# Changing a minibinder's interface with an ArsR-type protein

The target is an HTH arsR-type domain-containing protein.

Target sequence: MRDDEALAWGGLLRAFGHPTRLMILAELLEGTRCVNDMTELLDRPQPNVSQHLMALRKGGLVDFYREGHSRCYYLARPDLVRGLFDLLEQEARRLSETGQTSTRKREASRKVKPSGGPGP

Starting binder sequence: SEFNEEFDAMSPDDQDLLALLFLYLYGQRAEENGEEWSWDGSDDFVHDNQEEVYRKFREYKAAGLLQ

Computed backbone of the complex, before any changes:
């Protein structure tokens, strides 16, 4: 791996690396959102959402256009964001299925149907 | 909240200036306390200090101290 690649990818990963920013990115996967819409959904003070939007824009993950008095944000790199979230969801599903598999093994050993054919 | 309505009424440039004022004041607080700067600290500062910082913002705007 080249040094310039490591620097670029490190910066990109740092832009992802905060819960509020991940929540913003997840919302923007659903479509363009103006700032007011995002703060209603995120339950965060609006200046805090704006700070994280600035960090995301500096990281190259979001951009905006003006609509009247407001800025409306969209993903600058939607395939990258979607791909990261797909990986994270896949790993979360794998861990859940591992837990469910262990639970089902215990339950299966206890729930054996009685052997009993039809009466007559 | 009342703060969300005040924020929404601001121009985009003023919204940016207010967000930056929160970052600046958090940075000062962290330095005074000998704390390392962190996003978690900034998030807490914004949550805990809205009334004070909005008041300062209004004062600085009235005095012509913000660009």
């Amino acid at each position: 791996m080249r040094d310039d690649e490591a620097l670029a990818w490190g910066g990109l990963l740092r832009a992802f690396g905060h819960p509020t920013r991940l929540m913003i990115l997840a919302e923007l996967l659903e479509g363009t959102r103006c700032v007011n819409d995002m703060t209603e959904l995120l339950d965060r003070p609006q200046p805090n959402v704006s700070q994280h939007l600035m960090a995301l824009r500096k990281g190259g993950l979001v951009d905006f256009y003006r609509e009247g008095h407001s800025r409306c944000y969209y993903l600058a790199r939607p395939d990258l964001v979607r791909g990261l979230f797909d990986l994270l969801e896949q790993e979360a599903r794998r861990l859940s299925e591992t837990g469910q598999t262990s639970t089902r093994k215990r339950e299966a050993s206890r729930k054996v149907k009685p052997s009993g054919g039809p009466g007559p | 909240s009342e703060f969300n309505e005040e924020f929404d009424a601001m121009s985009p440039d003023d919204q940016d200036l207010l967000a930056l004022l929160f970052l600046y004041l958090y940075g000062q607080r962290a330095e005074e306390n000998g704390e390392e700067w962190s996003w978690d600290g900034s998030d807490d500062f914004v949550h805990d200090n809205q009334e004070e910082v909005y008041r300062k913002f209004r004062e600085y705007k009235a005095a012509g101290l913000l660009q």

All structures and binding outcomes described here come from computation, and none has been measured.

## The surface around target Gln51 and Gln46

The first mutant combines F22Q and W39D. In the starting binder, Phe22 rests on target Pro47, while Trp39 spreads across target His18, Gln51, His52 and Ala55. Predicted affinity falls sharply. Binder Gln22 only grazes the target, and Asp39 keeps just the contact with target His18. Smaller polar groups probably cannot replace the surface the aromatic rings covered, though neither change is tested alone. The starting design remains the current lead.

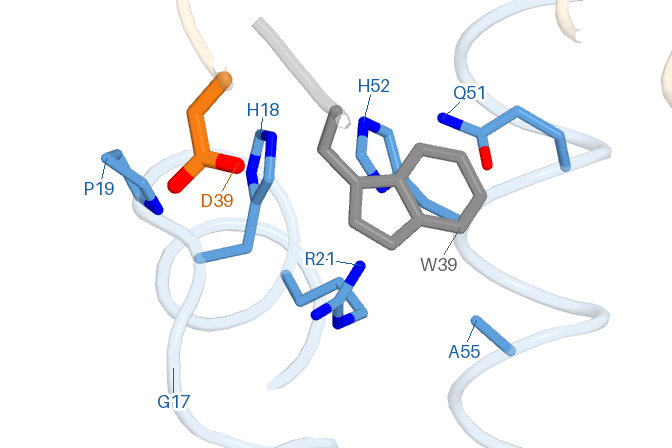
W39D near target His18, Gln51, His52 and Ala55, with the old side chain in gray, the new one in orange and target residues in blue. In every panel, a dashed line is a polar contact in that particular model; a bond that most other predictions lack is treated as absent in the text.

Next come N4F and D16L. Binder Asn4 touches target Gln46, and Asp16 lies against target Met54 while forming a salt bridge with target Arg71. This pair is predicted to diminish binding greatly. The model cannot place the mutant reliably, so its contacts are unknown. Leucine is close to aspartate in size but uncharged, which makes loss of the salt bridge one plausible cause.

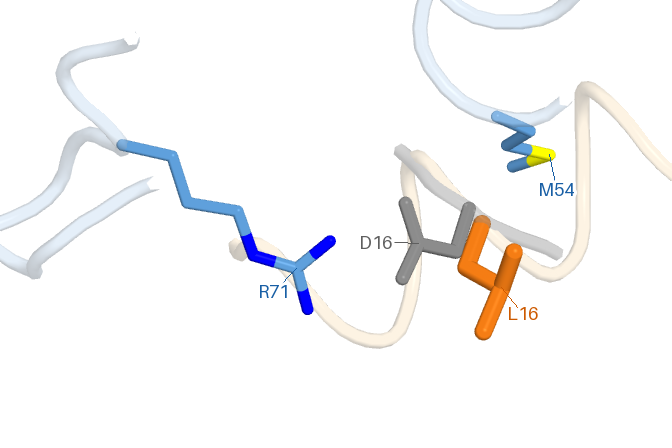
D16L laid onto the earlier design's pose, beside target Met54 and Arg71.

F7G and D8Y alter neighbors in the binder's first helix, where Phe7 covers target Gln46 and Pro47, and Asp8 touches target Asn36 and hydrogen-bonds to Gln46. Computed binding goes down. Neither new residue holds a lasting contact, and the binder shifts, losing the hydrogen bond from its Asp43 to target His18. Glycine has no side chain and tends to loosen helices, while tyrosine may not fit where aspartate did.

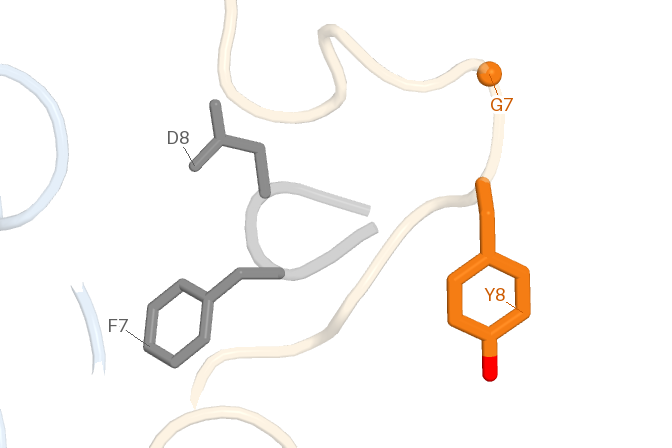
F7G and D8Y, with the old binder laid onto the new pose.

Target Gln51 is the partner of both residues changed by L23P and S42G: binder Leu23 leans on it and Ser42 hydrogen-bonds to it. The mutant is far less likely to bind, by the model, and no dependable arrangement of the complex emerges. Proline interrupts a helix's backbone hydrogen bonds and glycine adds flexibility, so the changes may disturb the binder's second and third helices as well as their contacts.

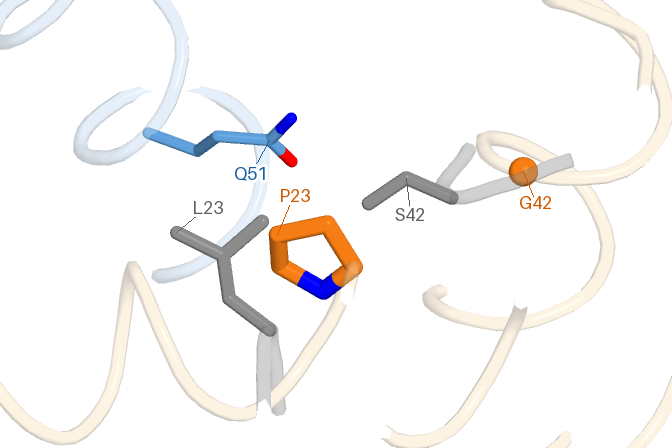
L23P and S42G shown with target Gln51.

Another mutant carries M10Y and D43T. Binder Met10 sits in a loop without a regular target partner, whereas Asp43, in the third helix, hydrogen-bonds to target His18, Asn48 and His52. Predicted affinity falls. Binder Tyr10 finds no partner either, and Thr43 bonds only to target Asn48. A short, neutral threonine seems unable to reach the histidines as the carboxylate did, although the loop change may contribute.

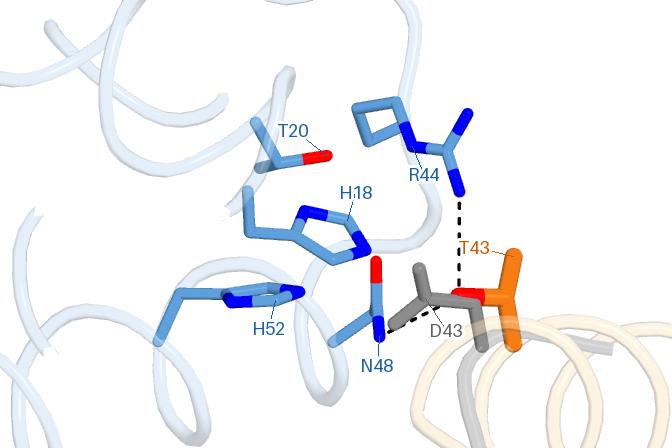
D43T among target His18, Arg44, Asn48 and His52.

L20I and F22Y both lie in the binder's second helix, where Leu20 meets target Met54 and Phe22 meets target Pro47. Together they are predicted to diminish binding. The new residues keep the same partners, so the contacts do not explain the result. In general, isoleucine's branch near the backbone and tyrosine's added hydroxyl can matter even when their neighbors stay the same.

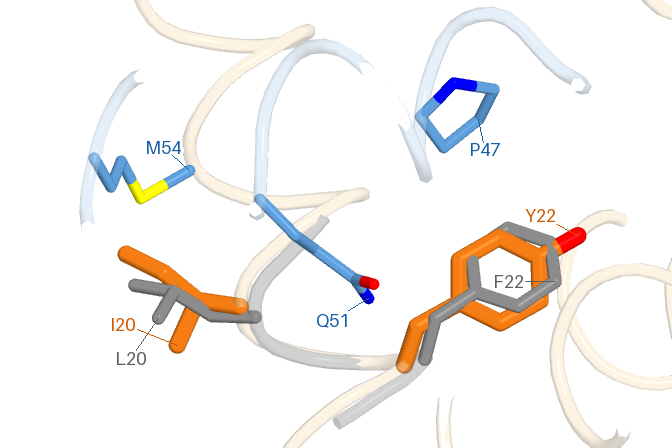
F22Y and L20I with target Pro47, Gln51 and Met54.

With L23E and W39P, the binder replaces the leucine beside target Gln51 and the tryptophan spanning target His18, Gln51, His52 and Ala55. Computed binding goes down steeply, and the binder's position becomes too uncertain to read contacts from. Likely burdens include a charge in place of a nonpolar contact, the missing indole ring and a proline in the third helix.

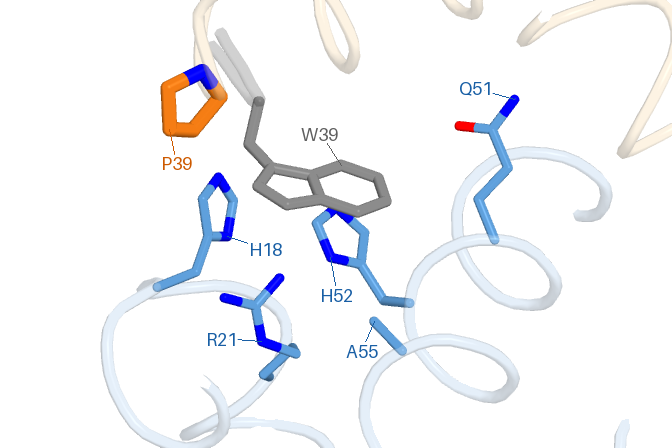
W39P laid onto the earlier design's pose, near target His18, Gln51, His52 and Ala55.

D43T appears again, now with F7H. The changes affect binder Asp43's hydrogen bonds to target His18, Asn48 and His52, and binder Phe7's contact with target Gln46 and Pro47. By the model, binding becomes much less likely, with no trustworthy placement of the binder. The drop exceeds that of M10Y with D43T, hinting that a polar histidine ring is a poor cover for target Pro47.

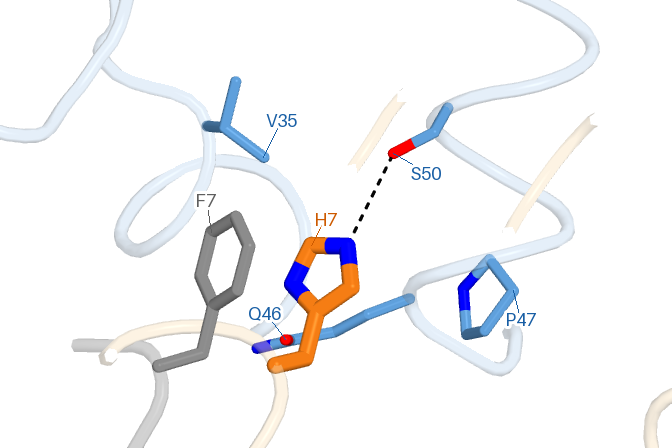
F7H beside target Val35, Gln46, Pro47 and Ser50.

## The target's Arg44 and His69 loops and their surroundings

F3H and H47E change two peripheral binder residues: Phe3 brushes target Gln46, and His47, in the third helix, just reaches target Pro45. Predicted affinity rises. Binder His3 remains marginal, but Glu47 settles against target Pro45 and forms a salt bridge with Arg44. Pairing an acid with this basic loop residue is the likeliest explanation, though the changes are not separated. Both are carried forward in the current lead.

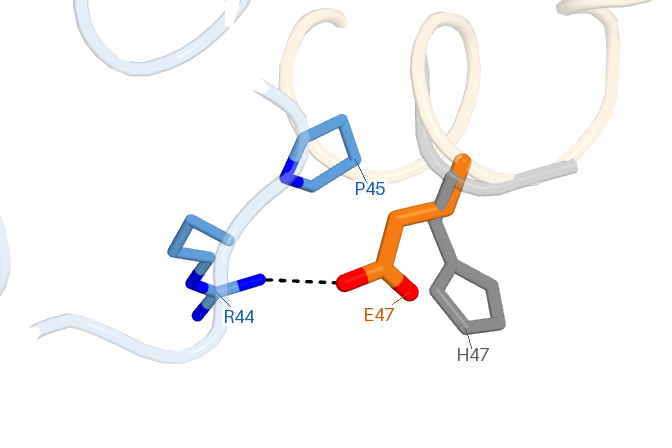
H47E next to target Arg44 and Pro45.

On this background come P12S and W39L. Binder Pro12 lies against target His69, Ser70 and Arg71, and Trp39 still spans target His18, Gln51, His52 and Ala55. There is a large fall in predicted affinity. Binder Ser12 hydrogen-bonds to target Arg66 and pairs backbone to backbone with His69, but Leu39 reaches only target His18, and binder Ser42 loses its bond to target Gln51. The new polar contacts apparently cannot compensate, and hydrophobicity alone seems insufficient at position 39.

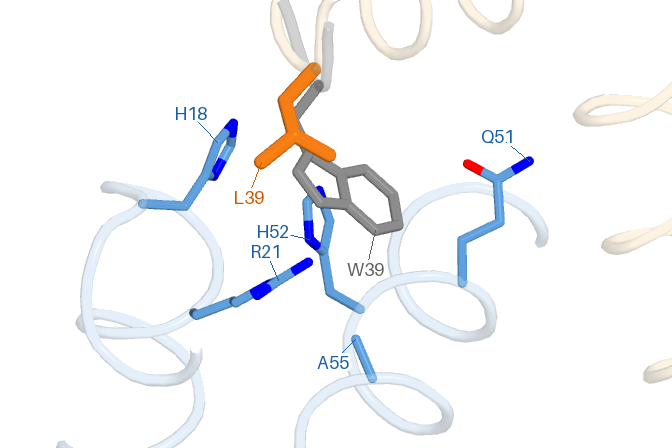
W39L with target His18, Arg21, Gln51, His52 and Ala55.

D16K and E47L each replace a binder acid. Asp16 pairs with target Arg71 and touches Met54, while Glu47 pairs with target Arg44 and touches Pro45. The changes are predicted to diminish binding severely, and the model settles on no clear complex. Neither new residue can form a salt bridge with arginine, and the lysine may actively repel target Arg71.

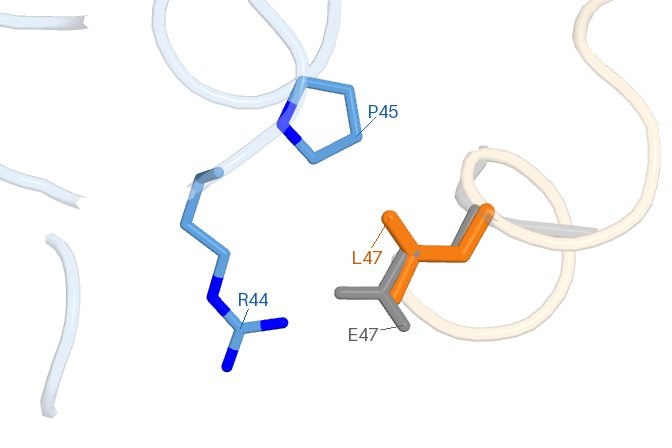
E47L laid onto the earlier design's pose, beside target Arg44 and Pro45.

In the mutant with F7Y and L23P, the outgoing binder residues are Phe7, over target Gln46 and Pro47, and Leu23, against target Gln51. Computed binding drops a long way, leaving the new contacts unresolved. This echoes the earlier mutant containing L23P and fits a proline distorting the second helix. It says little about tyrosine at position 7 by itself.

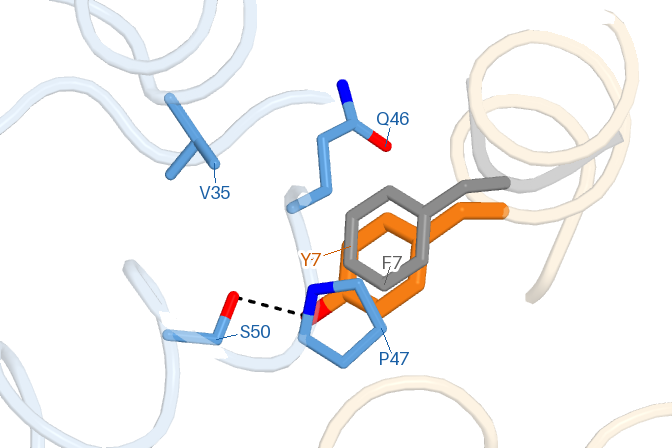
F7Y near target Val35, Gln46, Pro47 and Ser50.

D43H and E47R sit a turn apart on the binder's third helix. Asp43 has been bonding to the target patch of His18, Asn48 and His52, and Glu47 engages target Arg44 and Pro45. The model finds this mutant much less likely to bind. Binder His43 touches target Arg44 and Asn48 without the old hydrogen bonds, and Arg47 merely skims target Pro45. This stretch of the target, rich in hydrogen-bond donors, probably prefers acidic partners.

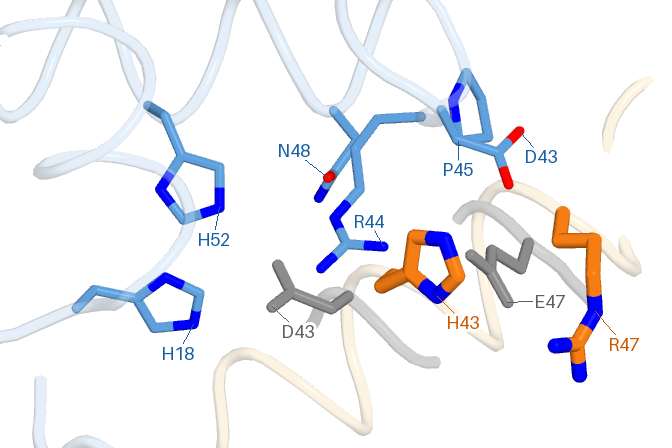
Binder changes D43H and E47R with target His18, Arg44, Pro45, Asn48 and His52.

## Along the target helix from Gln46 to Ala55

F7M and D8Q return to the binder's first helix. In the current lead, Phe7 covers target Gln46 and Pro47, while Asp8 hydrogen-bonds to target Gln46 and, through its backbone, to target His69. The pair is predicted to boost binding.

Binder Met7 keeps the ring's partners, and Gln8 lies against target Asn36 and Gln46, still bonding to the latter. Binder Asn4 now touches target Pro45 and hydrogen-bonds to the backbone of Arg44 and Gln46, although binder Tyr54 leaves target Pro47. A flexible methionine and a longer, neutral glutamine may together let the helix seat better. This mutant becomes the current lead.

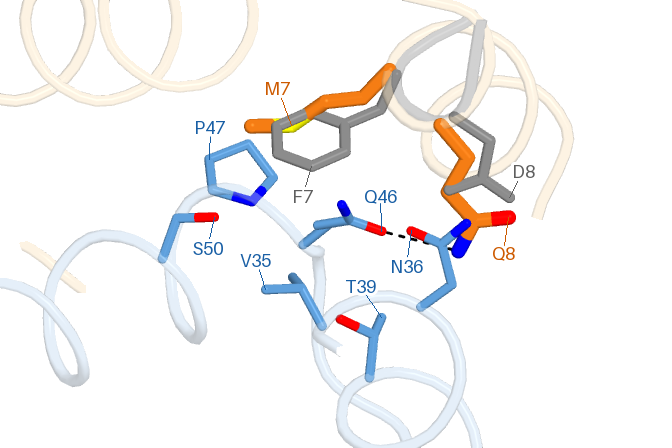
F7M and D8Q beside target Asn36, Thr39, Gln46 and Pro47.

The next changes are N4M and L23T. Binder Asn4 holds the target backbone at Arg44 and Gln46, and Leu23 rests on target Gln51. Predicted affinity falls markedly. Binder Met4 makes no lasting contact, and although Thr23 hydrogen-bonds to target Gln51, binder Ser42 and Gln8 lose their bonds to target Gln51 and Gln46, respectively. Methionine lacks asparagine's amide, and the new threonine bond probably does not repay what is lost.

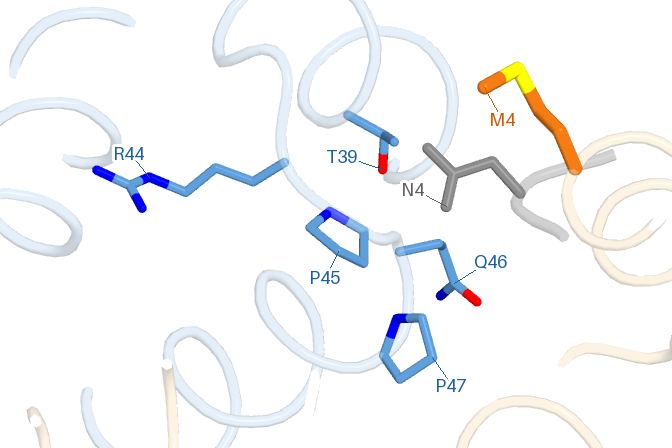
N4M with target Thr39, Arg44, Pro45, Gln46 and Pro47.

S1N and L23E pair a change at the binder's tip, where Ser1 has no consistent partner, with another at the leucine facing target Gln51. Computed binding goes down heavily. Binder Asn1 stays unengaged, Glu23 hardly reaches target Gln51, and binder Asn4 loses its bond to target Arg44. With the tip uninvolved, suspicion falls on the glutamate, whose charge may be costly to shield from water.

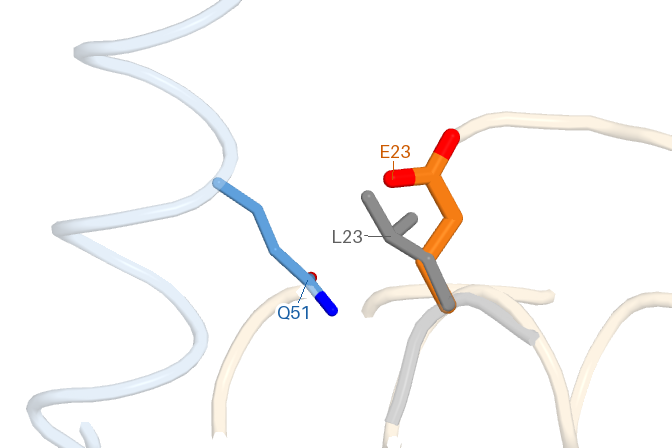
L23E beside target Gln51.

L20G and W39E replace binder Leu20, which touches target Met54, and Trp39, which covers target His18, Gln51, His52 and Ala55. The result is far less likely to bind, by the model. Binder Glu39 keeps target His18 and gains a salt bridge with Arg21, but Gly20 and Asp16 both lose target Met54, and binder Ser42 loses its bond to target Gln51. A new charge pair seems a poor trade for so much nonpolar contact.

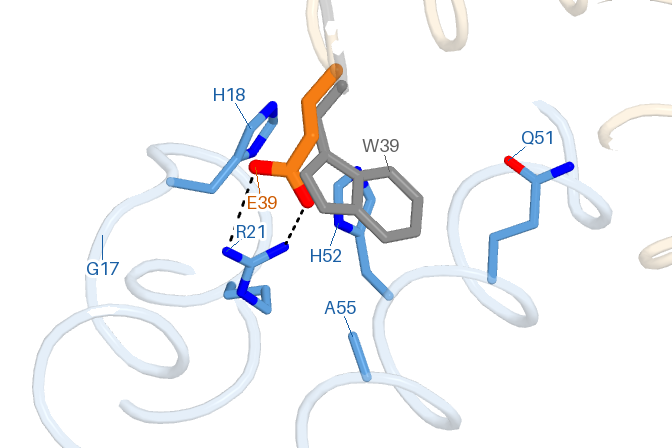
W39E among target His18, Arg21, Gln51, His52 and Ala55.

M7F restores the binder's original phenylalanine, alongside P12W. Beforehand, Met7 contacts target Gln46 and Pro47, and Pro12 contacts target Arg66, His69 and Arg71. Predicted affinity falls. Binder Trp12 adds target Ser70 and a hydrogen bond to the His69 backbone, and Phe7 keeps methionine's partners. However, binder Asn4 loses its bonds to the target backbone. They appeared when Met7 arrived, suggesting that methionine accommodates them better, though P12W could also be responsible.

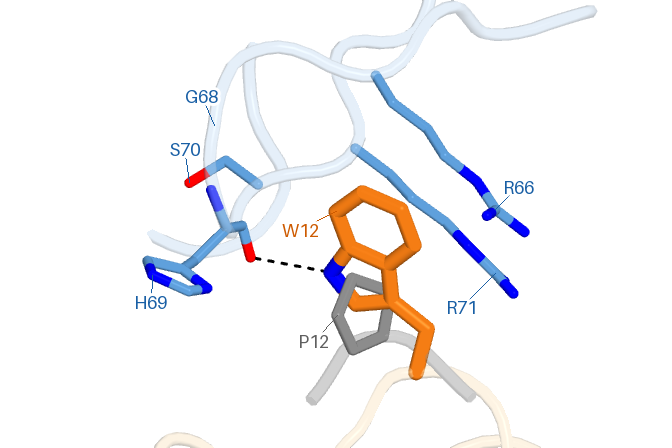
P12W near target Arg66, His69, Ser70 and Arg71.

S11A and F22Y change a binder loop serine that brushes target His69 and the phenylalanine over target Pro47. They are predicted to diminish binding strongly. Binder Ala11 has no stable contact, while Tyr22 stays on target Pro47. Binder Gln8 and Gln15 gain hydrogen bonds to target Asn36, but Asn4 gives up contacts along target Arg44, Pro45 and Gln46. That rearrangement may be the cost. Both mutants containing F22Y fare worse, which casts doubt on the hydroxyl without isolating it.

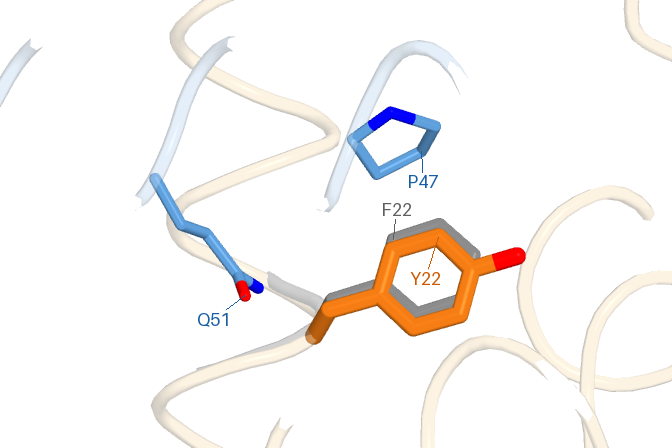
F22Y with target Pro47 and Gln51.

## The whole interface

The best design overall carries F3H, F7M, D8Q and H47E. Its predicted affinity is far above that of the starting binder, and its interface is modelled with confidence.

Final binder sequence: SEHNEEMQAMSPDDQDLLALLFLYLYGQRAEENGEEWSWDGSDDFVEDNQEEVYRKFREYKAAGLLQ

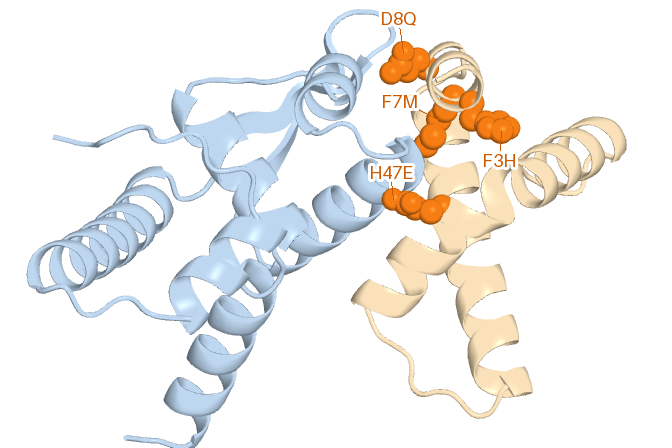
The final complex, with the target in pale blue, the binder in pale orange and side chains that differ from the start as orange spheres.

Because the changes come in pairs, preferences at single positions are inferences. At the center, the predictions favor a broad aromatic group at binder position 39, where tryptophan covers target His18, Gln51, His52 and Ala55. They also favor keeping the binder's nonpolar Leu20, Phe22 and Leu23 against target Met54, Pro47 and Gln51, respectively, with binder Ser42 offering a hydroxyl to that glutamine.

Around this center, they favor acids. Binder Asp13 and Asp16 pair with target Arg71, and binder Asp43 bonds to target His18 and His52. Glutamate appears to suit binder position 47 beside target Pro45, although its salt bridge with target Arg44 is absent from the final model. In the binder's first helix, the favored combination is a flexible, nonpolar Met7 with amides at Asn4 and Gln8, which bond to the target at and around Gln46.

The predictions argue against proline or glycine in place of helical contact residues, smaller side chains at binder position 39, polar ones at 23, and removal of the acids at 16, 43 and 47. They also favor preserving the existing interface over adding a hydrogen bond or salt bridge at its expense.